# Substitutions in an antibody Fv against a DUF2442 domain-containing protein

The binder covered a surface of strands, helices and connecting loops on a DUF2442 domain-containing protein from Francisellaceae, where charged and polar side chains lay beside hydrophobic ones. All structures and binding changes described here were computational predictions, not observations.

Target: MYWDIKKVNYKQHLKLEVEFVDGLKGDVCFAIDNLRGVFEPLKNTAEFKKFFIGNGHTIVWDCGVDVAPDRLHKDIKNKGVCIL

Starting Fv: VH: EVQLQESGPSLVKPSQTLSLTCSVTGDSIDVDESSWIRKFPGNKLEYMGYIEFDGETLYHPSLKSRISITRDTSKNQYYLQLNSVTTEDTATYYCARDELLYWGQGTSVTVSS VL: DIVLTQSPATLSVTPGDSVSLSCRASQSVSLELHWYQQKSHESPRLLIKYASMSMSGIPSRFSGSGSGTDFTLSINSVETEDFGMYFCQQDKDIPATFGGGTKLEIK

Modelled complex:
Amino acid sequence: MYWDIKKVNYKQHLKLEVEFVDGLKGDVCFAIDNLRGVFEPLKNTAEFKKFFIGNGHTIVWDCGVDVAPDRLHKDIKNKGVCIL
Amino acid sequence: EVQLQESGPSLVKPSQTLSLTCSVTGDSIDVDESSWIRKFPGNKLEYMGYIEFDGETLYHPSLKSRISITRDTSKNQYYLQLNSVTTEDTATYYCARDELLYWGQGTSVTVSS
Amino acid sequence: DIVLTQSPATLSVTPGDSVSLSCRASQSVSLELHWYQQKSHESPRLLIKYASMSMSGIPSRFSGSGSGTDFTLSINSVETEDFGMYFCQQDKDIPATFGGGTKLEIK
Repeated sequence: MYWDIKKVNYKQHLKLEVEFVDGLKGDVCFAIDNLRGVFEPLKNTAEFKKFFIGNGHTIVWDCGVDVAPDRLHKDIKNKGVCIL
Repeated sequence: EVQLQESGPSLVKPSQTLSLTCSVTGDSIDVDESSWIRKFPGNKLEYMGYIEFDGETLYHPSLKSRISITRDTSKNQYYLQLNSVTTEDTATYYCARDELLYWGQGTSVTVSS
Repeated sequence: DIVLTQSPATLSVTPGDSVSLSCRASQSVSLELHWYQQKSHESPRLLIKYASMSMSGIPSRFSGSGSGTDFTLSINSVETEDFGMYFCQQDKDIPATFGGGTKLEIK
């Protein structure tokens, strides 16, 4: 089963709301201390807002970072939120 | 090093407007949200609201009719304006940024005749 | 508004004691609960994000746990610099709210 992402909305800095094709919705929160290496640009709000849903059904940022849906769906289903 | 500093009057009369400035160094205000929080006598904290890097604001519903948060990116400052103050607005006011990671020192404001 | 109720209001302890501070939410905040320390005449300091994620530079004696409506900040072997106020805060729903605080003081 695939957990394709249907919609992503910006909620606030380092927080998105994600809706999956199966209707599951929840928050994805980024812990600032975990934003290292290639993720460092996401600490900047302007860069963080430049997300879209890519061809692989991932959340993709202009800086080249992506996040796959499998962990997001699992955590949101089990815990109500995914913290990355 | 990111530093925030509040400035403004320490005494405001009832019915007047409280105006505060947060000066930011070590980071640009056009990259993260910029918040105001206040602490009342008795240690109660209230999240007043924020302004995003693109200028959009979000305010505590109880303050929405009286509050304005603005910024000047050329000065790297953001501002609180609270209209029609009463003695119940007496508090220590803090500016804070980056999901409340960085805080100013706080400025004490008394509303009194 | 989500009400956060902290208990006890005051904890009097001797350095070296271990303590637990409680925060209860009036409705579920999932893991979106954060802990702050505020010492006298200082600004709040973020200790723990998302119930249990310690911020960089925070001593390991601080830990957080819980989810939903019941949360705990634990301090293992309190040190003299730990005395002060502790607040929980939620940002699951608007408006973001703080608890009333717990004062940790020397016995």

Residues were numbered sequentially along each chain, not by an antibody convention. Each mutant was made from, and compared with, the incumbent, the best design up to that point.

## 1. Heavy-chain F53L and light-chain D91P

When introduced together, F53L and D91P were predicted to impair binding. In CDR-H2, Phe53 had rested against target Thr45, Ala46 and Lys49. In CDR-L3, Asp91 had held target Lys15 by a salt bridge and a backbone hydrogen bond. Leucine offers less surface and proline no charge, but the mutant could not be placed reliably, and neither substitution could be singled out.

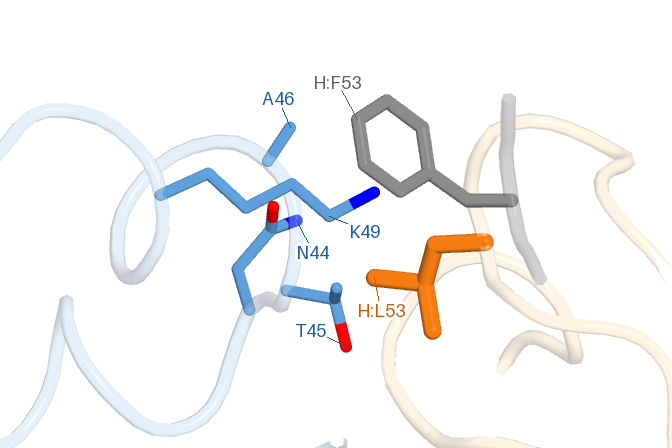
Heavy-chain F53L near target Asn44, Thr45, Ala46 and Lys49, with the old side chain gray, the new one orange and target residues blue. Dashes in these pictures mark polar contacts in a single prediction; the description keeps to bonds found in a majority of the models.

## 2. Light-chain Y50I and S56N

The predicted binding call for Y50I with S56N, both in CDR-L2, was a loss. Tyr50 had covered target Cys29, Ala31 and Ile83, and Ser56 had made a backbone hydrogen bond to target Asp33. Isoleucine may have fitted that nonpolar patch less well than a flat ring, although the paired changes and an uncertain pose left the cause open.

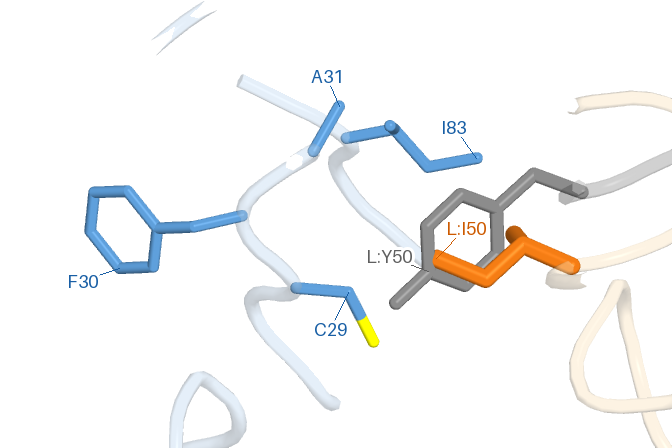
Light-chain Y50I near target Cys29, Phe30, Ala31 and Ile83.

## 3. Heavy-chain D32S

All told, the D32S mutant was predicted to bind more strongly, and it became the incumbent. In CDR-H1, Asp32 had hydrogen-bonded to target His13 and Thr45, whereas serine only grazed them. Lost bonds did not explain a gain, but a carboxylate is costly to strip of water, and a smaller, neutral residue may have been easier to accommodate.

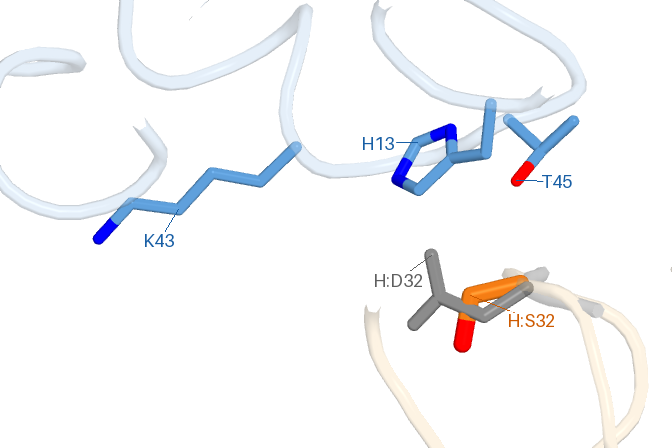
Heavy-chain D32S near target His13, Lys43 and Thr45.

## 4. Heavy-chain V31N and E99Q

The mutant carrying V31N and E99Q was predicted to outperform the incumbent, and both substitutions were kept. In CDR-H1, Asn31 hydrogen-bonded to target Asn44, against which valine had only packed, and retained the backbone bonds to target Thr45. In CDR-H3, Glu99 had scarcely reached target His13, Leu14 and Phe30, whereas Gln99 bonded to the His13 backbone and lay against Leu14. Both amides added hydrogen-bond donors, so either could have contributed.

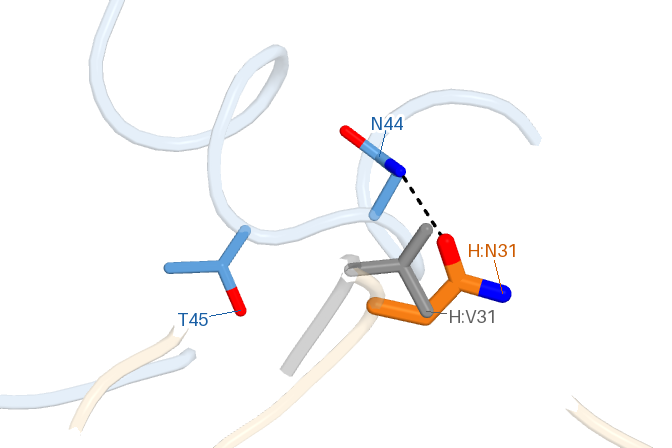
Heavy-chain V31N near target Asn44 and Thr45.

## 5. Heavy-chain D54L

Introducing D54L into CDR-H2 impaired predicted binding. The salt bridge from Asp54 to target Lys49 gave way to simple packing, and heavy-chain Glu52 and Glu56 paired with the lysine instead. Glu52 left target Tyr10, and heavy-chain Asn31 lost a backbone bond to target Thr45. In this background, the rearrangement apparently cost more than the leucine supplied.

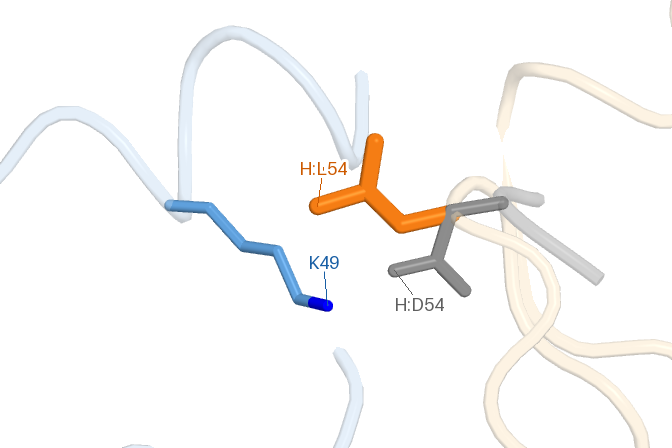
Heavy-chain D54L near target Lys49.

## 6. Heavy-chain D54S

For D54S, the computed binding call was a loss. Serine hardly reached target Lys49, which again paired with heavy-chain Glu52. Heavy-chain Phe53 lost its packing on that lysine, and heavy-chain Gln99 switched from the target backbone at His13 to Phe30. The short side chain seemed to offer little in exchange for the salt bridge.

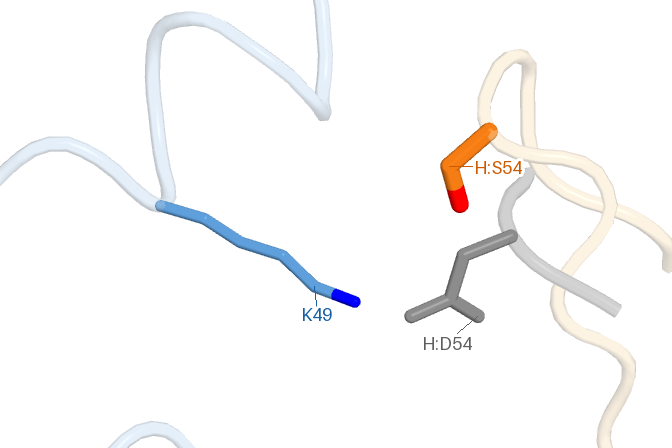
Heavy-chain D54S near target Lys49.

## 7. Light-chain S54K

Overall, the S54K mutant was expected to bind about as well as the incumbent, and it was not retained. Serine and lysine at this CDR-L2 position both only brushed target Asp33. The added positive charge formed no salt bridge, which probably accounted for its lack of effect.

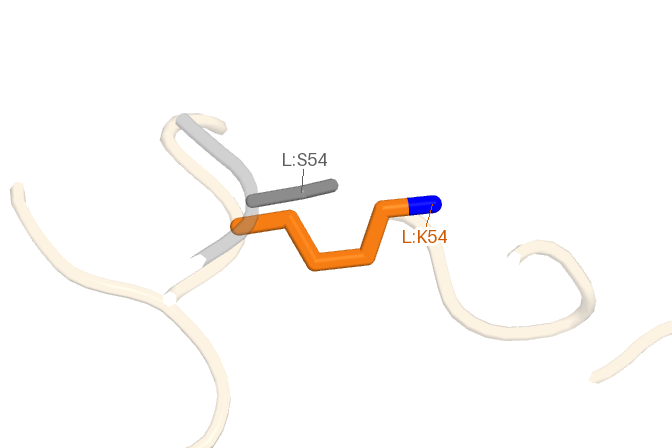
Light-chain S54K, with no target residue close enough to be drawn.

## 8. Light-chain S30T

Against the target, the S30T mutant was predicted to perform better than the incumbent, which it replaced. In CDR-L1, Ser30 had packed against target Val81, and threonine extended the contact to Gly80. Its extra methyl group plausibly filled space along this nonpolar edge.

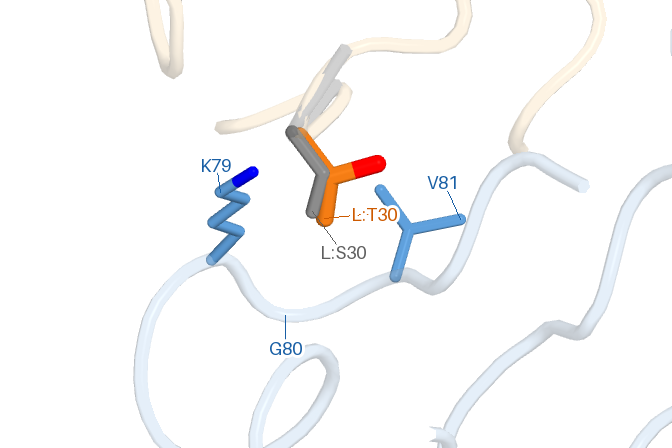
Light-chain S30T near target Lys79, Gly80 and Val81.

## 9. Light-chain E32Q

When introduced into CDR-L1, E32Q had essentially no effect on predicted binding, so glutamate stayed. Glu32 had formed a salt bridge with target Lys15 but sat near the like-charged target Asp27. Glutamine hydrogen-bonded to both and still packed against target Cys29 and Val81. The lost attraction and the relieved repulsion may have cancelled.

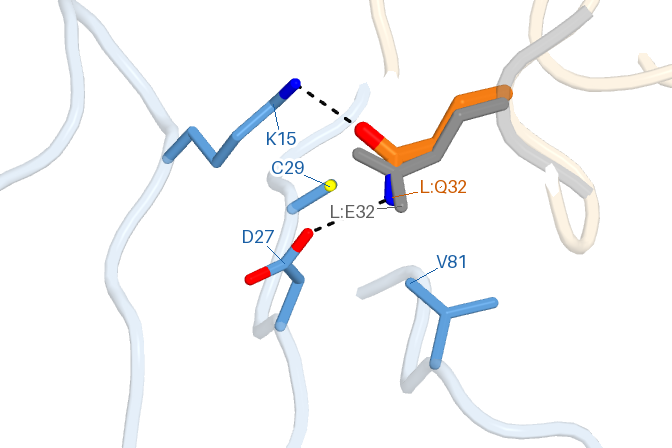
Light-chain E32Q near target Lys15, Asp27, Cys29 and Val81.

## 10. Heavy-chain S32G

The modelled binding call for S32G was a gain, and it was carried forward. In the incumbent, Ser32 had leaned on target His13, whereas glycine made a backbone hydrogen bond to target Thr45. Neighbouring heavy-chain Asn31 traded its earlier bonds for new ones to target Lys43 and Thr45. Together with D32S, this suggested that less bulk here helped CDR-H1 settle against the target.

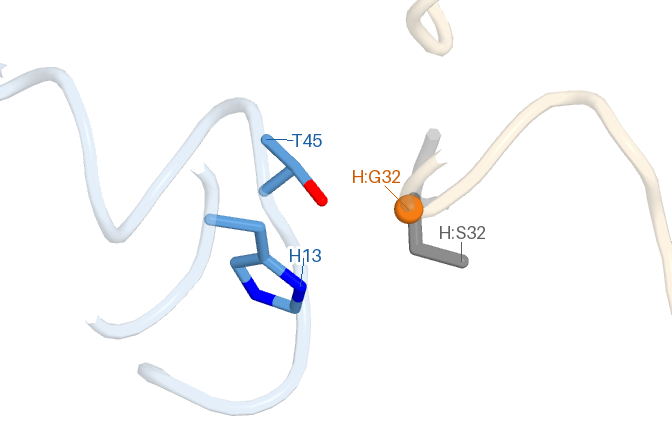
Heavy-chain S32G near target His13 and Thr45.

## 11. Heavy-chain E52I and light-chain Y50L

On balance, the mutant with E52I and Y50L was predicted to bind more weakly. In CDR-H2, Glu52 had hydrogen-bonded to and packed against target Tyr10, whereas isoleucine lay against target Lys49. Leu50 kept the tyrosine's contacts with target Cys29 and Ile83, and heavy-chain Glu33 picked up a bond to Tyr10. Loss of either the polar side chain or the aromatic ring could have been responsible.

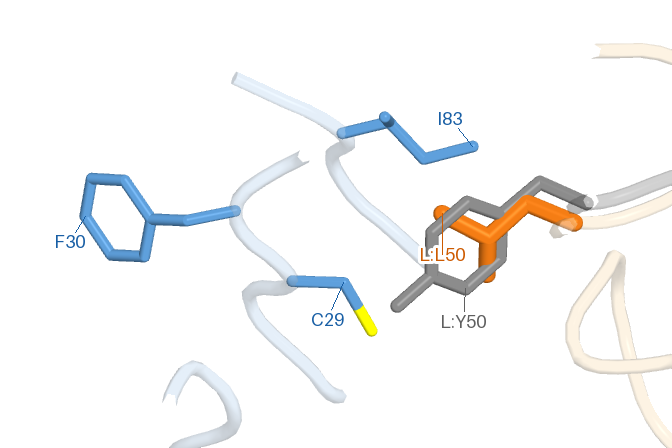
Light-chain Y50L near target Cys29, Phe30 and Ile83.

## 12. Heavy-chain D98M and light-chain Y50K

The mutant combining D98M and Y50K performed far worse than the incumbent in the prediction. In CDR-H3, Asp98 had made only glancing contact with target Ile32, while Tyr50 had covered target Cys29 and Ile83. A charged lysine would be expected to suit that patch poorly, but no dependable pose emerged, and the methionine may also have contributed.

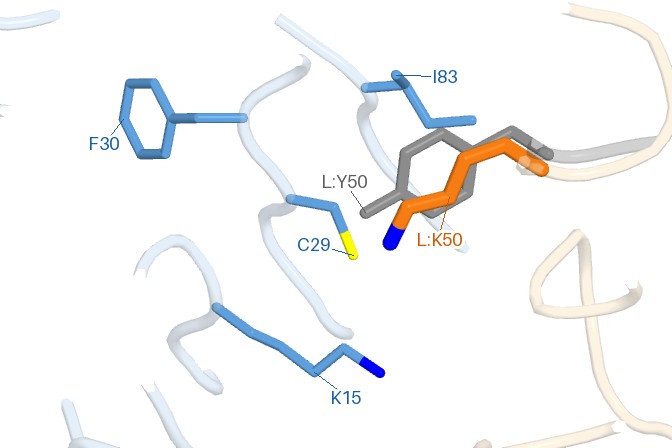
Light-chain Y50K near target Lys15, Cys29, Phe30 and Ile83, with the mutant laid onto the earlier design's pose.

## 13. Light-chain M55V

Placed in this binder, M55V was predicted to impair binding. Neither methionine nor valine at this CDR-L2 position touched the target consistently. Light-chain Leu31 gained packing on target Lys79, and light-chain Lys49, a framework residue, gained a salt bridge to target Asp33. These contacts did not explain the loss.

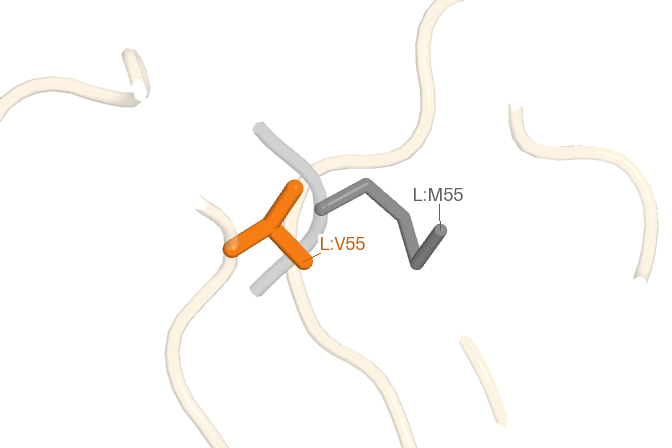
Light-chain M55V, with no target residue close enough to be drawn.

## 14. Heavy-chain D54L and light-chain M55V

The predicted binding call for D54L with M55V was a gain, and the pair entered the incumbent. Leu54 gave up the aspartate's salt bridge but now packed against target Thr45 and Ala46 as well as Lys49. Val55 still made no lasting contact. CDR-H1 also shifted: heavy-chain Asn31 exchanged hydrogen bonds for packing on target Lys43, while heavy-chain Asp30 and Gly32 made backbone bonds to target Asn44 and Lys43, respectively.

Each substitution had been unfavourable alone, although D54L had been tested before S30T and S32G were present. The leucine's broader packing may therefore have depended on Val55, on those intervening changes, or on both.

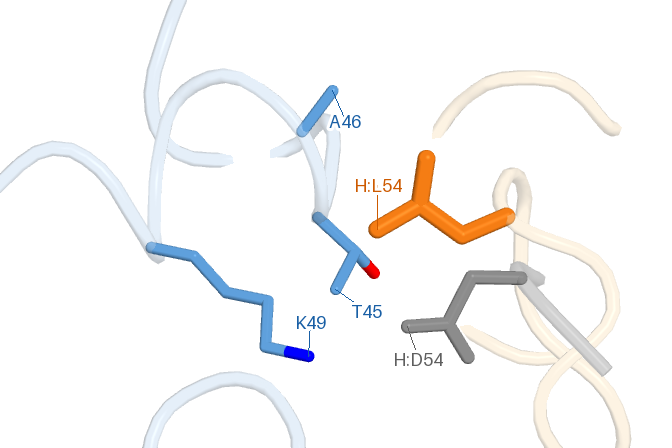
Heavy-chain D54L near target Thr45, Ala46 and Lys49.

## 15. Heavy-chain Q99V

All told, the Q99V mutant was predicted to bind far more weakly. Gln99 had hydrogen-bonded to the target backbone at Phe30 and Ile32 and packed against Ile32. Valine, shorter and without a polar group, kept no stable contact, and the CDR-H1 contacts with target Lys43 and Asn44 were also lost. The glutamine thus appeared to help anchor the whole pose.

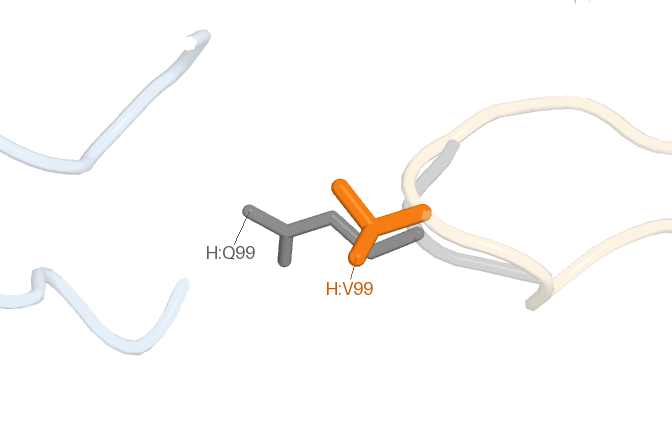
Heavy-chain Q99V, with the old binder laid onto the new pose and no target residue close enough to be drawn.

## The final design and what the predictions favoured

Mutant 14 was the best design, with a confidently modelled interface and far better predicted binding than the starting Fv. It carried heavy-chain V31N, D32G, D54L and E99Q, and light-chain S30T and M55V.

Final Fv: VH: EVQLQESGPSLVKPSQTLSLTCSVTGDSIDNGESSWIRKFPGNKLEYMGYIEFLGETLYHPSLKSRISITRDTSKNQYYLQLNSVTTEDTATYYCARDQLLYWGQGTSVTVSS VL: DIVLTQSPATLSVTPGDSVSLSCRASQSVTLELHWYQQKSHESPRLLIKYASMSVSGIPSRFSGSGSGTDFTLSINSVETEDFGMYFCQQDKDIPATFGGGTKLEIK

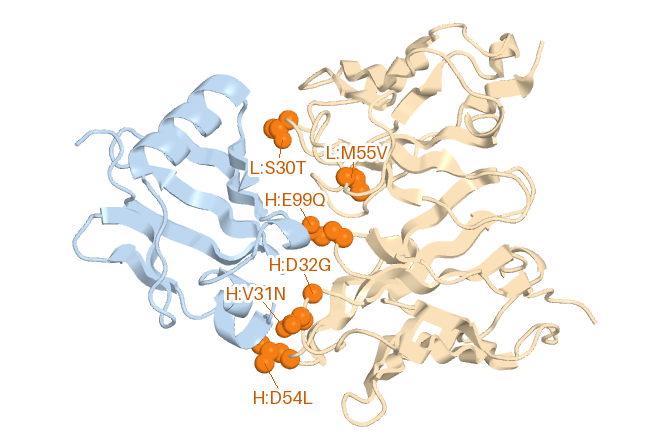
The whole final complex, with the target pale blue, the binder pale orange and side chains that differ from the start as orange spheres.

On the heavy chain, the predictions favoured a long, neutral hydrogen-bonding side chain at position 99, facing the target backbone at Phe30 and Ile32. They favoured minimal bulk at position 32, with the CDR-H1 backbone meeting target Lys43 and Asn44. Heavy-chain Phe53 and Leu54 supplied nonpolar cover for target Asn44 to Ala46, while heavy-chain Glu56 paired with target Lys49. The leucine was favoured only in the later background containing light-chain Val55.

On the light chain, the preferred design covered target Cys29, Val81 and Ile83 with Thr30, Leu31 and Tyr50. Light-chain Asp91 and Glu32 engaged target Lys15, and glutamine served about as well at position 32.

The predictions argued against valine at heavy-chain 99 and serine at heavy-chain 54. Replacing light-chain Tyr50 or Asp91, or heavy-chain Glu52, Phe53 or Asp98, also looked risky, although each was changed only alongside another residue.